Client: The target is a putative restriction endonuclease domain-containing protein from Methylotuvimicrobium.

Target sequence: MQTAIQKHLFSISDYDRMAECGLFDEDSRIELIDGEFFDMAPIGSRHASIVSFLASALIKQLSDRAIVRIQDPVRLGDFSVPQPDLAAVEPKTDFYRTRHPEANEILLLIEVSDSTASYDLNTKIPLYAKYAIPECWLIDIDKKTVTCFTEPLENSYKMQHIYHADESVQSIQFDCLSINLGSLLD

Starting minibinder: RRAYRRITAEEFIQTPNFQRLPERIRELFEEAARIQSSSDGGDDPEARLEVRELLDEMVDEARR

This is the structural model for those sequences.
């Protein structure tokens, strides 16, 4: 047990019941993180353009090696349902028709931050490490960088590599995946 | 410009979307949220069971 009792207001099962009953606005981006709800900022055009470019690039470069999820929920343990901007997940013949991907099915997560880099860095990246997600990218629009996190250990990643604008980001999980955002970070 | 922020149960209940839900659905969720907030953050097995039962009833009501 940690030094204080960790409080989990709602479980992932509670989230499912709430979603079924219409408690979440279909236009809202509410995430469940360690049993608490967080309101996600609306997506601006710069953020959306980078997500669109990445989605196209991931689908083309990964081919049959992964299913690409776009701003869809993933399920991490019993108390967290984040909605990463992109996820590359294990192939599944039904394309996750009956359930969302779980931690052991996630190979790469990508977060694009237009003004939320502190939240992503201090909350979402540690969450992903806690559930042993092998690789995460944080794209910081304001700083014009991409940070690739690998080697999760407890609540952090042991390795990170910072790529600047016009550098190609090379995935560790996927040899075939190399992405240059170019002027989209300008 | 909007940052990520934690949403309390009270803030959630006050949203226009929640206020448009059927009265019985709102009552059931409000009670579940009240129990969850007054316990040891969901570490109380009896409170968690009660919350689960209320949310199950909420689902049954929504399906009618």
């Amino acid at each position: 047990m940690q030094t204080a009792i960790q409080k989990h207001l709602f479980s992932i099962s509670d989230y499912d019941r709430m979603a079924e009953c219409g408690l979440f606005d279909e236009d809202s981006r509410i995430e469940l993180i360690d049993g608490e709800f967080f309101d996600m900022a609306p997506i601006g055009s710069r953020h959306a353009s980078i997500v669109s470019f990445l989605a196209s690039a991931l689908i083309k470069q990964l081919s049959d090696r992964a299913i690409v999820r776009i701003q869809d929920p993933v399920r991490l343990g019993d108390f967290s349902v984040p909605q990463p901007d992109l996820a590359a997940v294990e192939p599944k013949t039904d394309f996750y028709r009956t359930r969302h991907p779980e931690a052991n099915e996630i190979l790469l997560l990508i977060e694009v931050s237009d003004s939320t880099a502190s939240y992503d860095l201090n909350t979402k990246i540690p969450l992903y490490a806690k559930y042993a997600i092998p690789e995460c990218w944080l794209i910081d629009i304001d700083k014009k960088t991409v940070t690739c996190f690998t080697e999760p250990l407890e609540n952090s990643y042991k390795m990170q590599h910072i790529y600047h604008a016009d550098e190609s980001v090379q995935s560790i999980q996927f040899d075939c995946l190399s992405i240059n955002l170019g002027s989209l970070l300008d | 410009r909007r940052a990520y922020r934690r949403i309390t149960a009270e803030e959630f209940i006050q949203t226009p979307n929640f206020q448009r839900l059927p009265e019985r659905i709102r009552e059931l969720f409000e009670e579940a949220a009240r129990i969850q907030s007054s316990s040891d953050g969901g570490d109380d097995p009896e409170a968690r069971l009660e919350v689960r039962e209320l949310l199950d009833e909420m689902v049954d009501e929504a399906r009618r």

Consultant: Every structure and every effect on binding discussed here comes from computation, not experiment.

Client: The first round is F29N+A62E. Binder F29 rests against target M18 and L23, and binder A62 against target C21. Which is predicted to bind more tightly, the variant or the starting baseline?

Consultant: The baseline, by far. The variant has no reliable pose. Polar side chains probably suit this nonpolar patch poorly, though either replacement could be responsible.

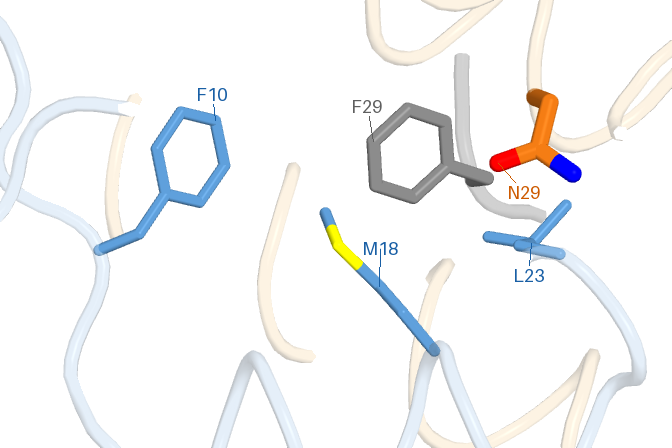
F29N near target F10, M18 and L23, with the old side chain gray, the new one orange and target residues blue. Here and below, any dashes link polar atoms that lie close in one sampled model; some don't hold up in repeat predictions, and the text doesn't count them.

Client: Binder F12 touches target M18 and F24, and binder A62 touches target C21. Does F12H+A62F disrupt the modelled association?

Consultant: Yes, severely, and no dependable pose emerges. Histidine may be too polar for this site, or phenylalanine too large for alanine's place.

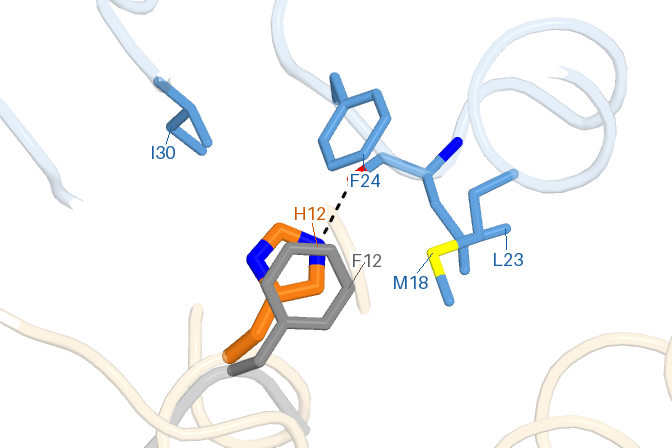
F12H beside target M18, L23, F24 and I30.

Client: Binder N17 hydrogen-bonds to the backbone of target G22 and L23, and binder L21 lies against both. True or false: N17F+L21M is expected to bind less well than the baseline.

Consultant: True, much less well, and its placement is uncertain. Phenylalanine cannot make asparagine's side-chain hydrogen bonds, which may matter, but L21M could contribute.

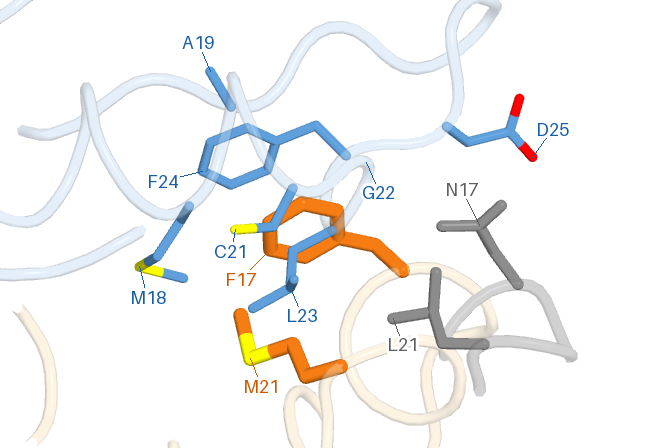
N17F+L21M laid onto the earlier pose, near target G22, L23 and D25.

Client: In binder helix 4, R52 grazes target R17, while D56 forms a salt bridge with it. Does R52D+D56N lose or gain predicted affinity?

Consultant: It gains a great deal and becomes the baseline. Binder D52 now makes the salt bridge to target R17, N56 hydrogen-bonds to that arginine, and binder R48 pairs with target D14. Swapping a positive charge for a negative one beside the arginine plausibly helps, despite target D14 nearby, but neither replacement is tested alone.

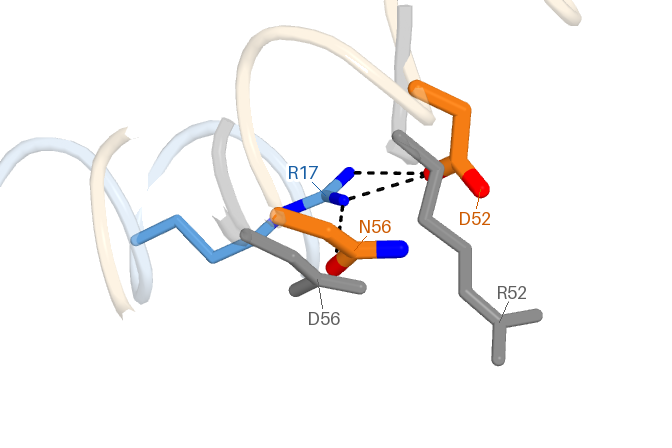
R52D+D56N around target R17.

Client: Binder Y4 contacts target M40, T116, Y119 and K124 and hydrogen-bonds to D120. Binder R5 pairs backbones with target D39. Would Y4N+R5G loosen the modelled grip?

Consultant: No, it stays about the same, so the baseline stands. N4 hydrogen-bonds to target D39 and touches A41, perhaps offsetting the lost ring. G5 keeps the backbone bond, which needs no side chain.

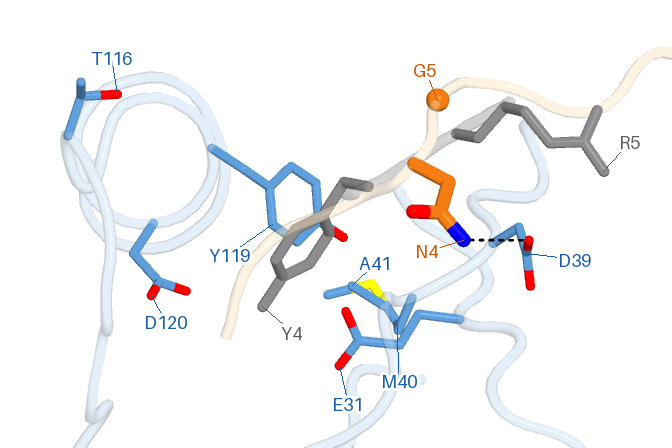
Y4N+R5G near target D39, M40, A41 and Y119.

Client: Binder Q36 hydrogen-bonds to the backbone of target L9, while binder G42, in a loop, has no steady contact. Which has the tighter predicted binding, Q36V+G42Q or the baseline?

Consultant: Q36V+G42Q, which becomes the baseline. V36 nestles against target L9 and F10. Q42 hydrogen-bonds to the backbone of target H8 and L9 and touches H8 and F79. The pair seems to add nonpolar contact while still satisfying the target's backbone.

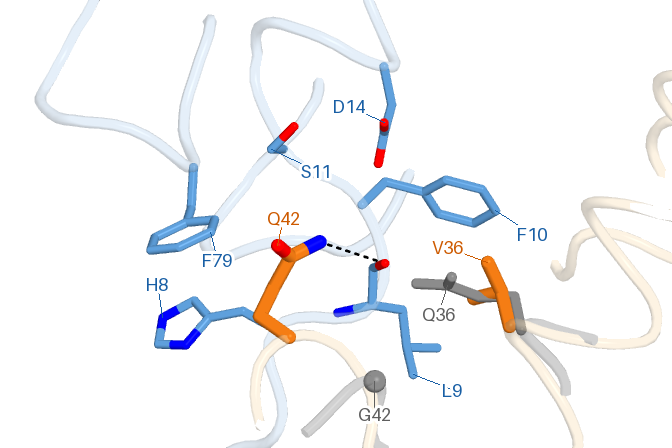
Q36V+G42Q near target H8, L9, F10 and F79, with the old binder laid onto the new pose.

Client: Binder A9 touches target F10, and binder N17 touches target D25 besides making its hydrogen bonds. Does A9P+N17R disrupt association?

Consultant: No, predicted association is essentially unaffected, and the pair is not kept. P9 meets target L9 and F10. Binder R17 bonds to the backbone of target G22 and F24 and forms a salt bridge with D25, so arginine apparently can fill asparagine's donor role.

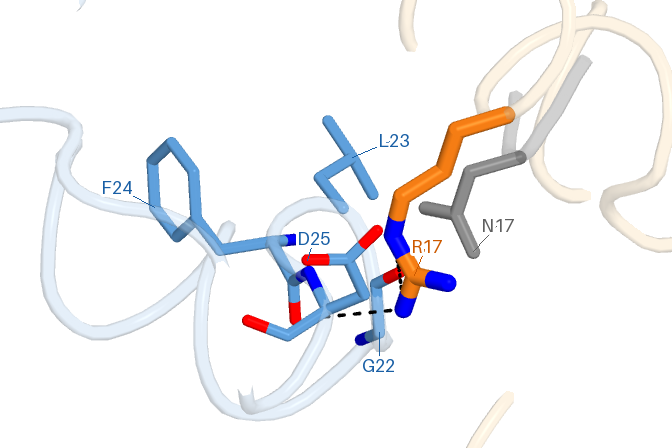
N17R beside target G22, F24 and D25.

Client: Y4N+R5G returns on the current baseline, where binder Y4 touches target M40 and Y119, and binder R5 still pairs with target D39. True or false: predicted binding weakens.

Consultant: False; it is about as good, and the baseline stays. Both new residues pair backbones with target D39, again suggesting that the main chain matters most here.

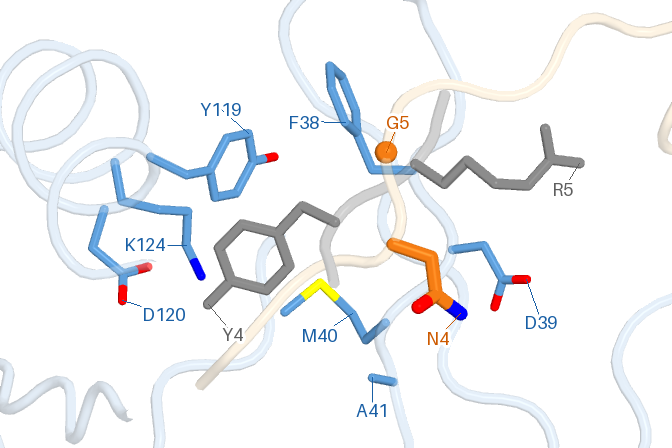
Y4N+R5G beside target D39, M40, A41 and Y119.

Client: Binder A3 pairs backbones with target A41, and binder Y4 lies on target M40 and Y119. Does A3W+Y4N lose or gain computed affinity?

Consultant: Neither, so it is set aside. W3 leans on target A41 and P42, while N4 bonds to target D39 and touches T116 and Y119. This looks like an even exchange of contacts.

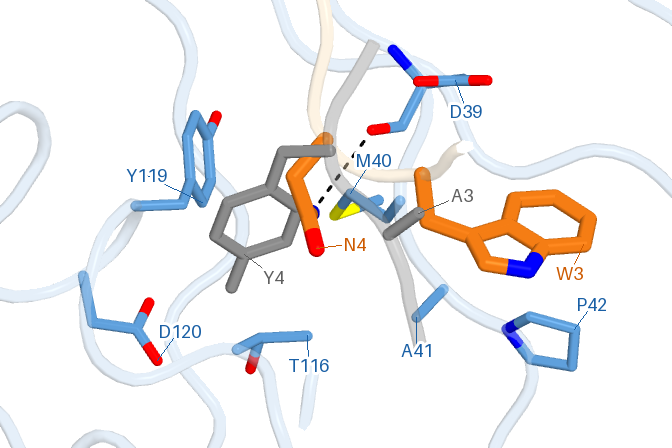
A3W+Y4N near target D39, A41, P42 and Y119.

Client: Binder N17 bonds to target G22 and L23, and binder D40 forms a salt bridge with target K7. Would N17Y+D40Y lose grip?

Consultant: No, the predicted grip is similar, and the baseline remains. Y17 keeps the bond to target G22 and lies along L23, F24 and D25, probably helped by its hydroxyl. Y40 only brushes target Q6, so the salt bridge appears dispensable.

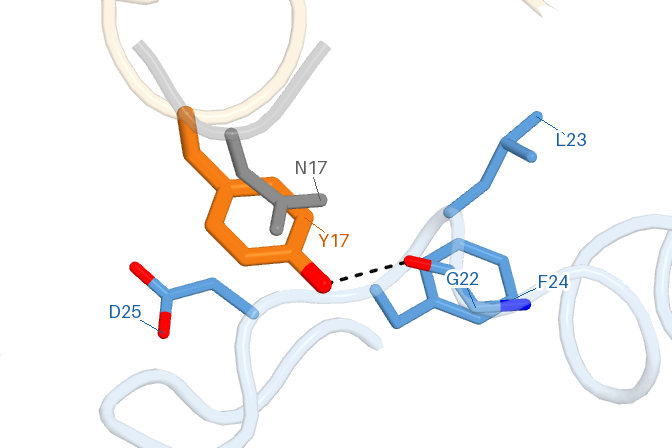
N17Y alongside target G22, L23, F24 and D25.

Client: Binder G41 skims target H8 and L9. Binder R48 pairs with target D14 but sits near target R17's like charge. Which is modelled to bind more tightly, G41T+R48K or the baseline?

Consultant: Neither; they look equivalent, and nothing carries forward. T41 touches target H8, while K48 has no lasting contact. Small gains and losses may cancel.

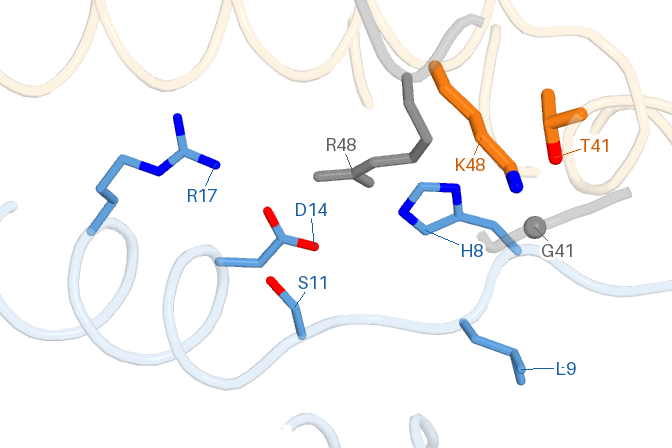
G41T+R48K near target H8, L9, D14 and R17.

Client: Binder M58 covers target C21 and L23, and binder V59 touches target R17 and C21. Does M58K+V59D disrupt predicted association?

Consultant: Yes, severely, leaving no trustworthy pose. Burying charges around target C21 would strip away their water, a likely cost even with target R17 nearby.

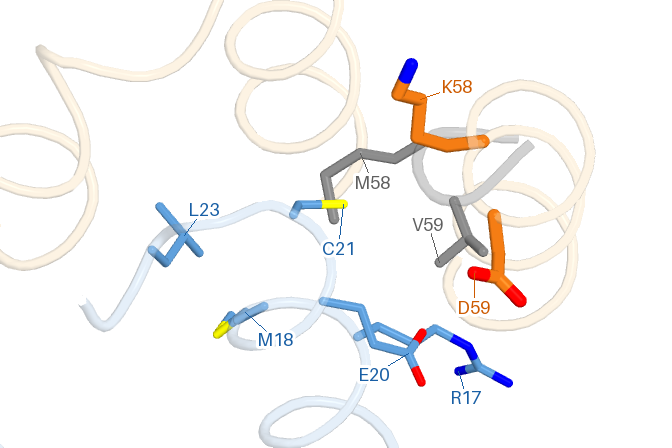
M58K+V59D near target R17, C21 and L23.

Client: Binder F18 touches target L23, and binder L21 touches target G22 and L23. True or false: with F18N+L21F, predicted binding falls below the baseline.

Consultant: True, far below. N18 hardly reaches target L23, and binder N17 loses its bond to target G22, although F21 retains leucine's partners. Lost nonpolar cover or crowding by the new ring could be responsible.

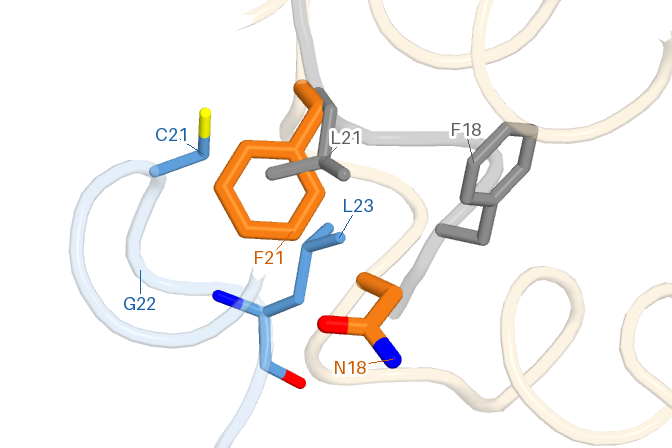
F18N+L21F beside target C21, G22 and L23.

Client: Binder R2 touches target I43 and hydrogen-bonds to H47 and D114. Binder I7 contacts target I30 and F37 through D39. Does R2N+I7L lose or gain predicted affinity?

Consultant: Neither, and the baseline holds. N2 has no stable partner, suggesting the arginine's contacts are optional. L7 still touches target I30 and F37 and keeps the backbone bond to F37, which may suffice.

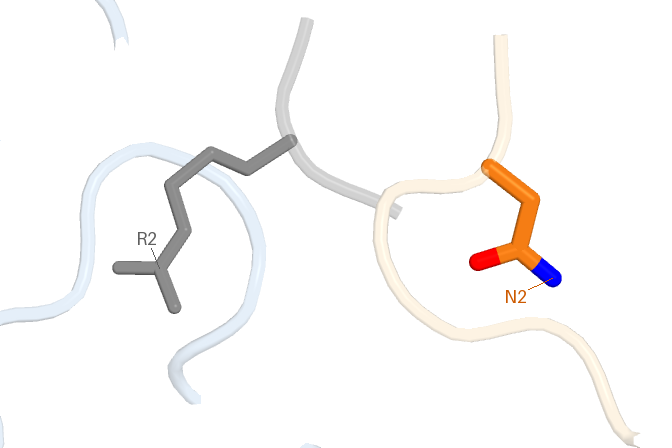
R2N, with the old binder laid onto the new pose and no target residue close enough to draw.

Client: Binder V36 sits against target L9 and F10, and binder R63 forms a salt bridge with target E20. Would V36Y+R63K loosen the computed grip?

Consultant: No, it stays level, and the pair is not adopted. Y36 touches target H8 and F10 and hydrogen-bonds to D14, possibly compensating as K63 scarcely reaches target E20.

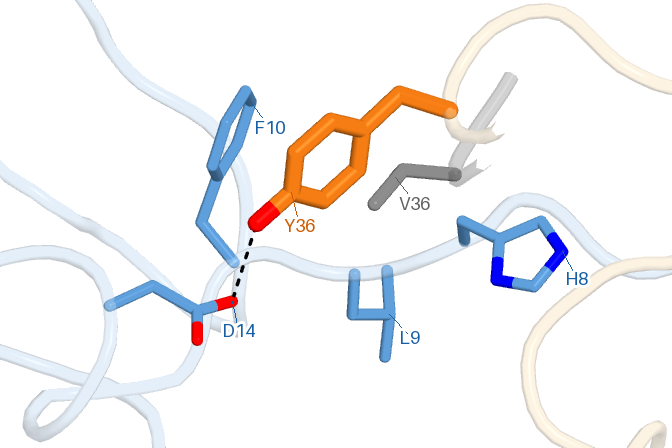
V36Y near target H8, L9, F10 and D14.

Client: Binder F12 sits among target M18, F24, I30 and F37, and binder L21 against target G22 and L23. Which is predicted to hold more tightly, F12K+L21V or the baseline?

Consultant: The baseline, by a wide margin. K12 makes no steady contact, V21 touches only target L23, and binder N17 loses its bonds to the target backbone. Lysine probably cannot replace a ring in this hydrophobic pocket, though the shorter valine may also cost something.

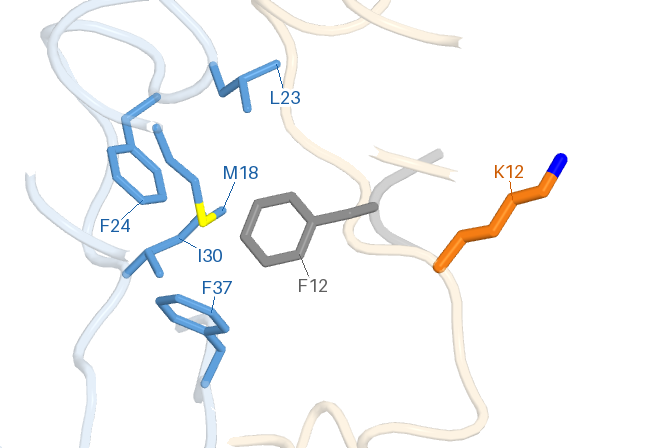
F12K near target M18, F24, I30 and F37.

Client: Binder F12 fills that pocket, and binder D52 pairs with target R17. Does F12Y+D52P disrupt modelled association?

Consultant: Yes, greatly. Y12 trades the pocket contacts for packing and a hydrogen bond with target L23, and P52 loses the salt bridge. The hydroxyl may resist burial, and proline may distort helix 4; their shares cannot be separated.

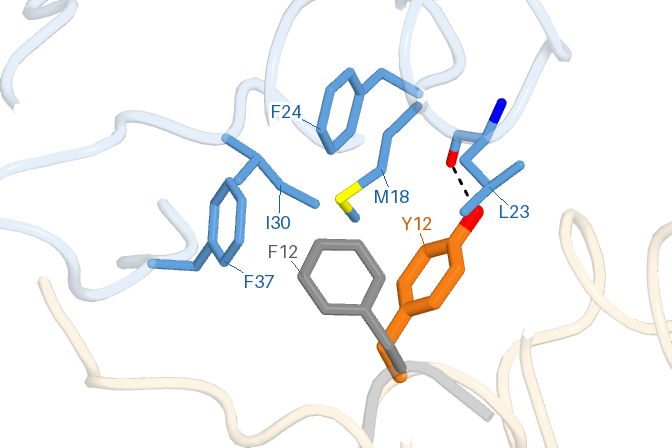
F12Y near target M18, L23, F24, I30 and F37.

Client: Binder R2 contacts target I43, H47 and D114, and binder Y4 touches target M40 and Y119. True or false: R2H+Y4V is expected to bind less well.

Consultant: False; predicted binding is about equal, so the baseline stays. H2 only grazes target S115, while V4 touches target F38, M40, T116 and Y119. This end of the binder seems tolerant.

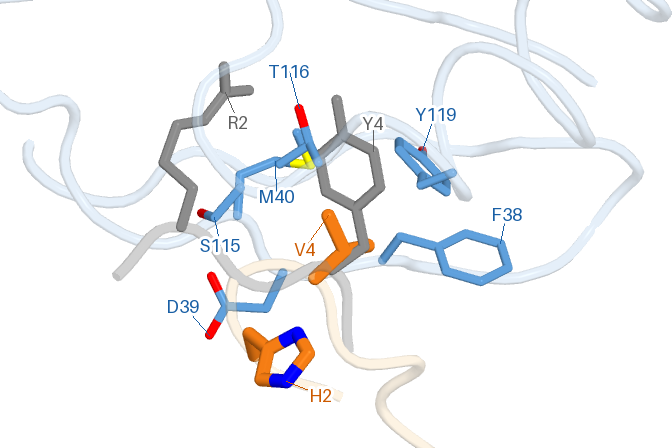
R2H+Y4V near target F38, M40, S115 and Y119, with the old binder laid onto the new pose.

Client: Which design is best overall?

Consultant: The one carrying Q36V+G42Q+R52D+D56N, predicted to bind far better than the start, with a confidently modelled interface.

Final sequence: RRAYRRITAEEFIQTPNFQRLPERIRELFEEAARIVSSSDGQDDPEARLEVDELLNEMVDEARR

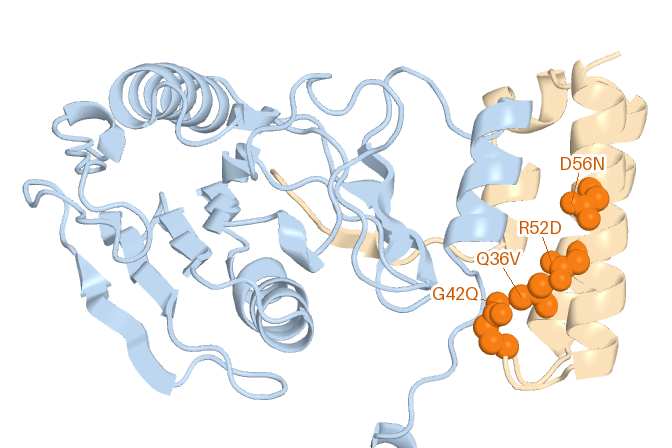
The final complex, with the target pale blue, the binder pale orange and side chains that differ from the start as orange spheres.

Client: What does this target want from a binder?

Consultant: The predictions favor nonpolar cover for target M18, C21, L23 and F24, supplied by binder F12, F18, L21, F29, M58, V59 and A62. Every round altering that group fares far worse, although paired replacements leave individual blame uncertain.

Around that core, they favor a hydrogen-bond donor at binder position 17, acidic D52 with the amide N56 facing target R17, and nonpolar V36 with polar Q42 along target H8 to F10. Binder positions 2 to 5 accept varied side chains, with backbone pairing to the target preserved, and position 7 takes isoleucine or leucine.

The replacements to avoid appear to be polar or charged groups in the core, added bulk at its edges, phenylalanine at binder position 17 and proline at 52.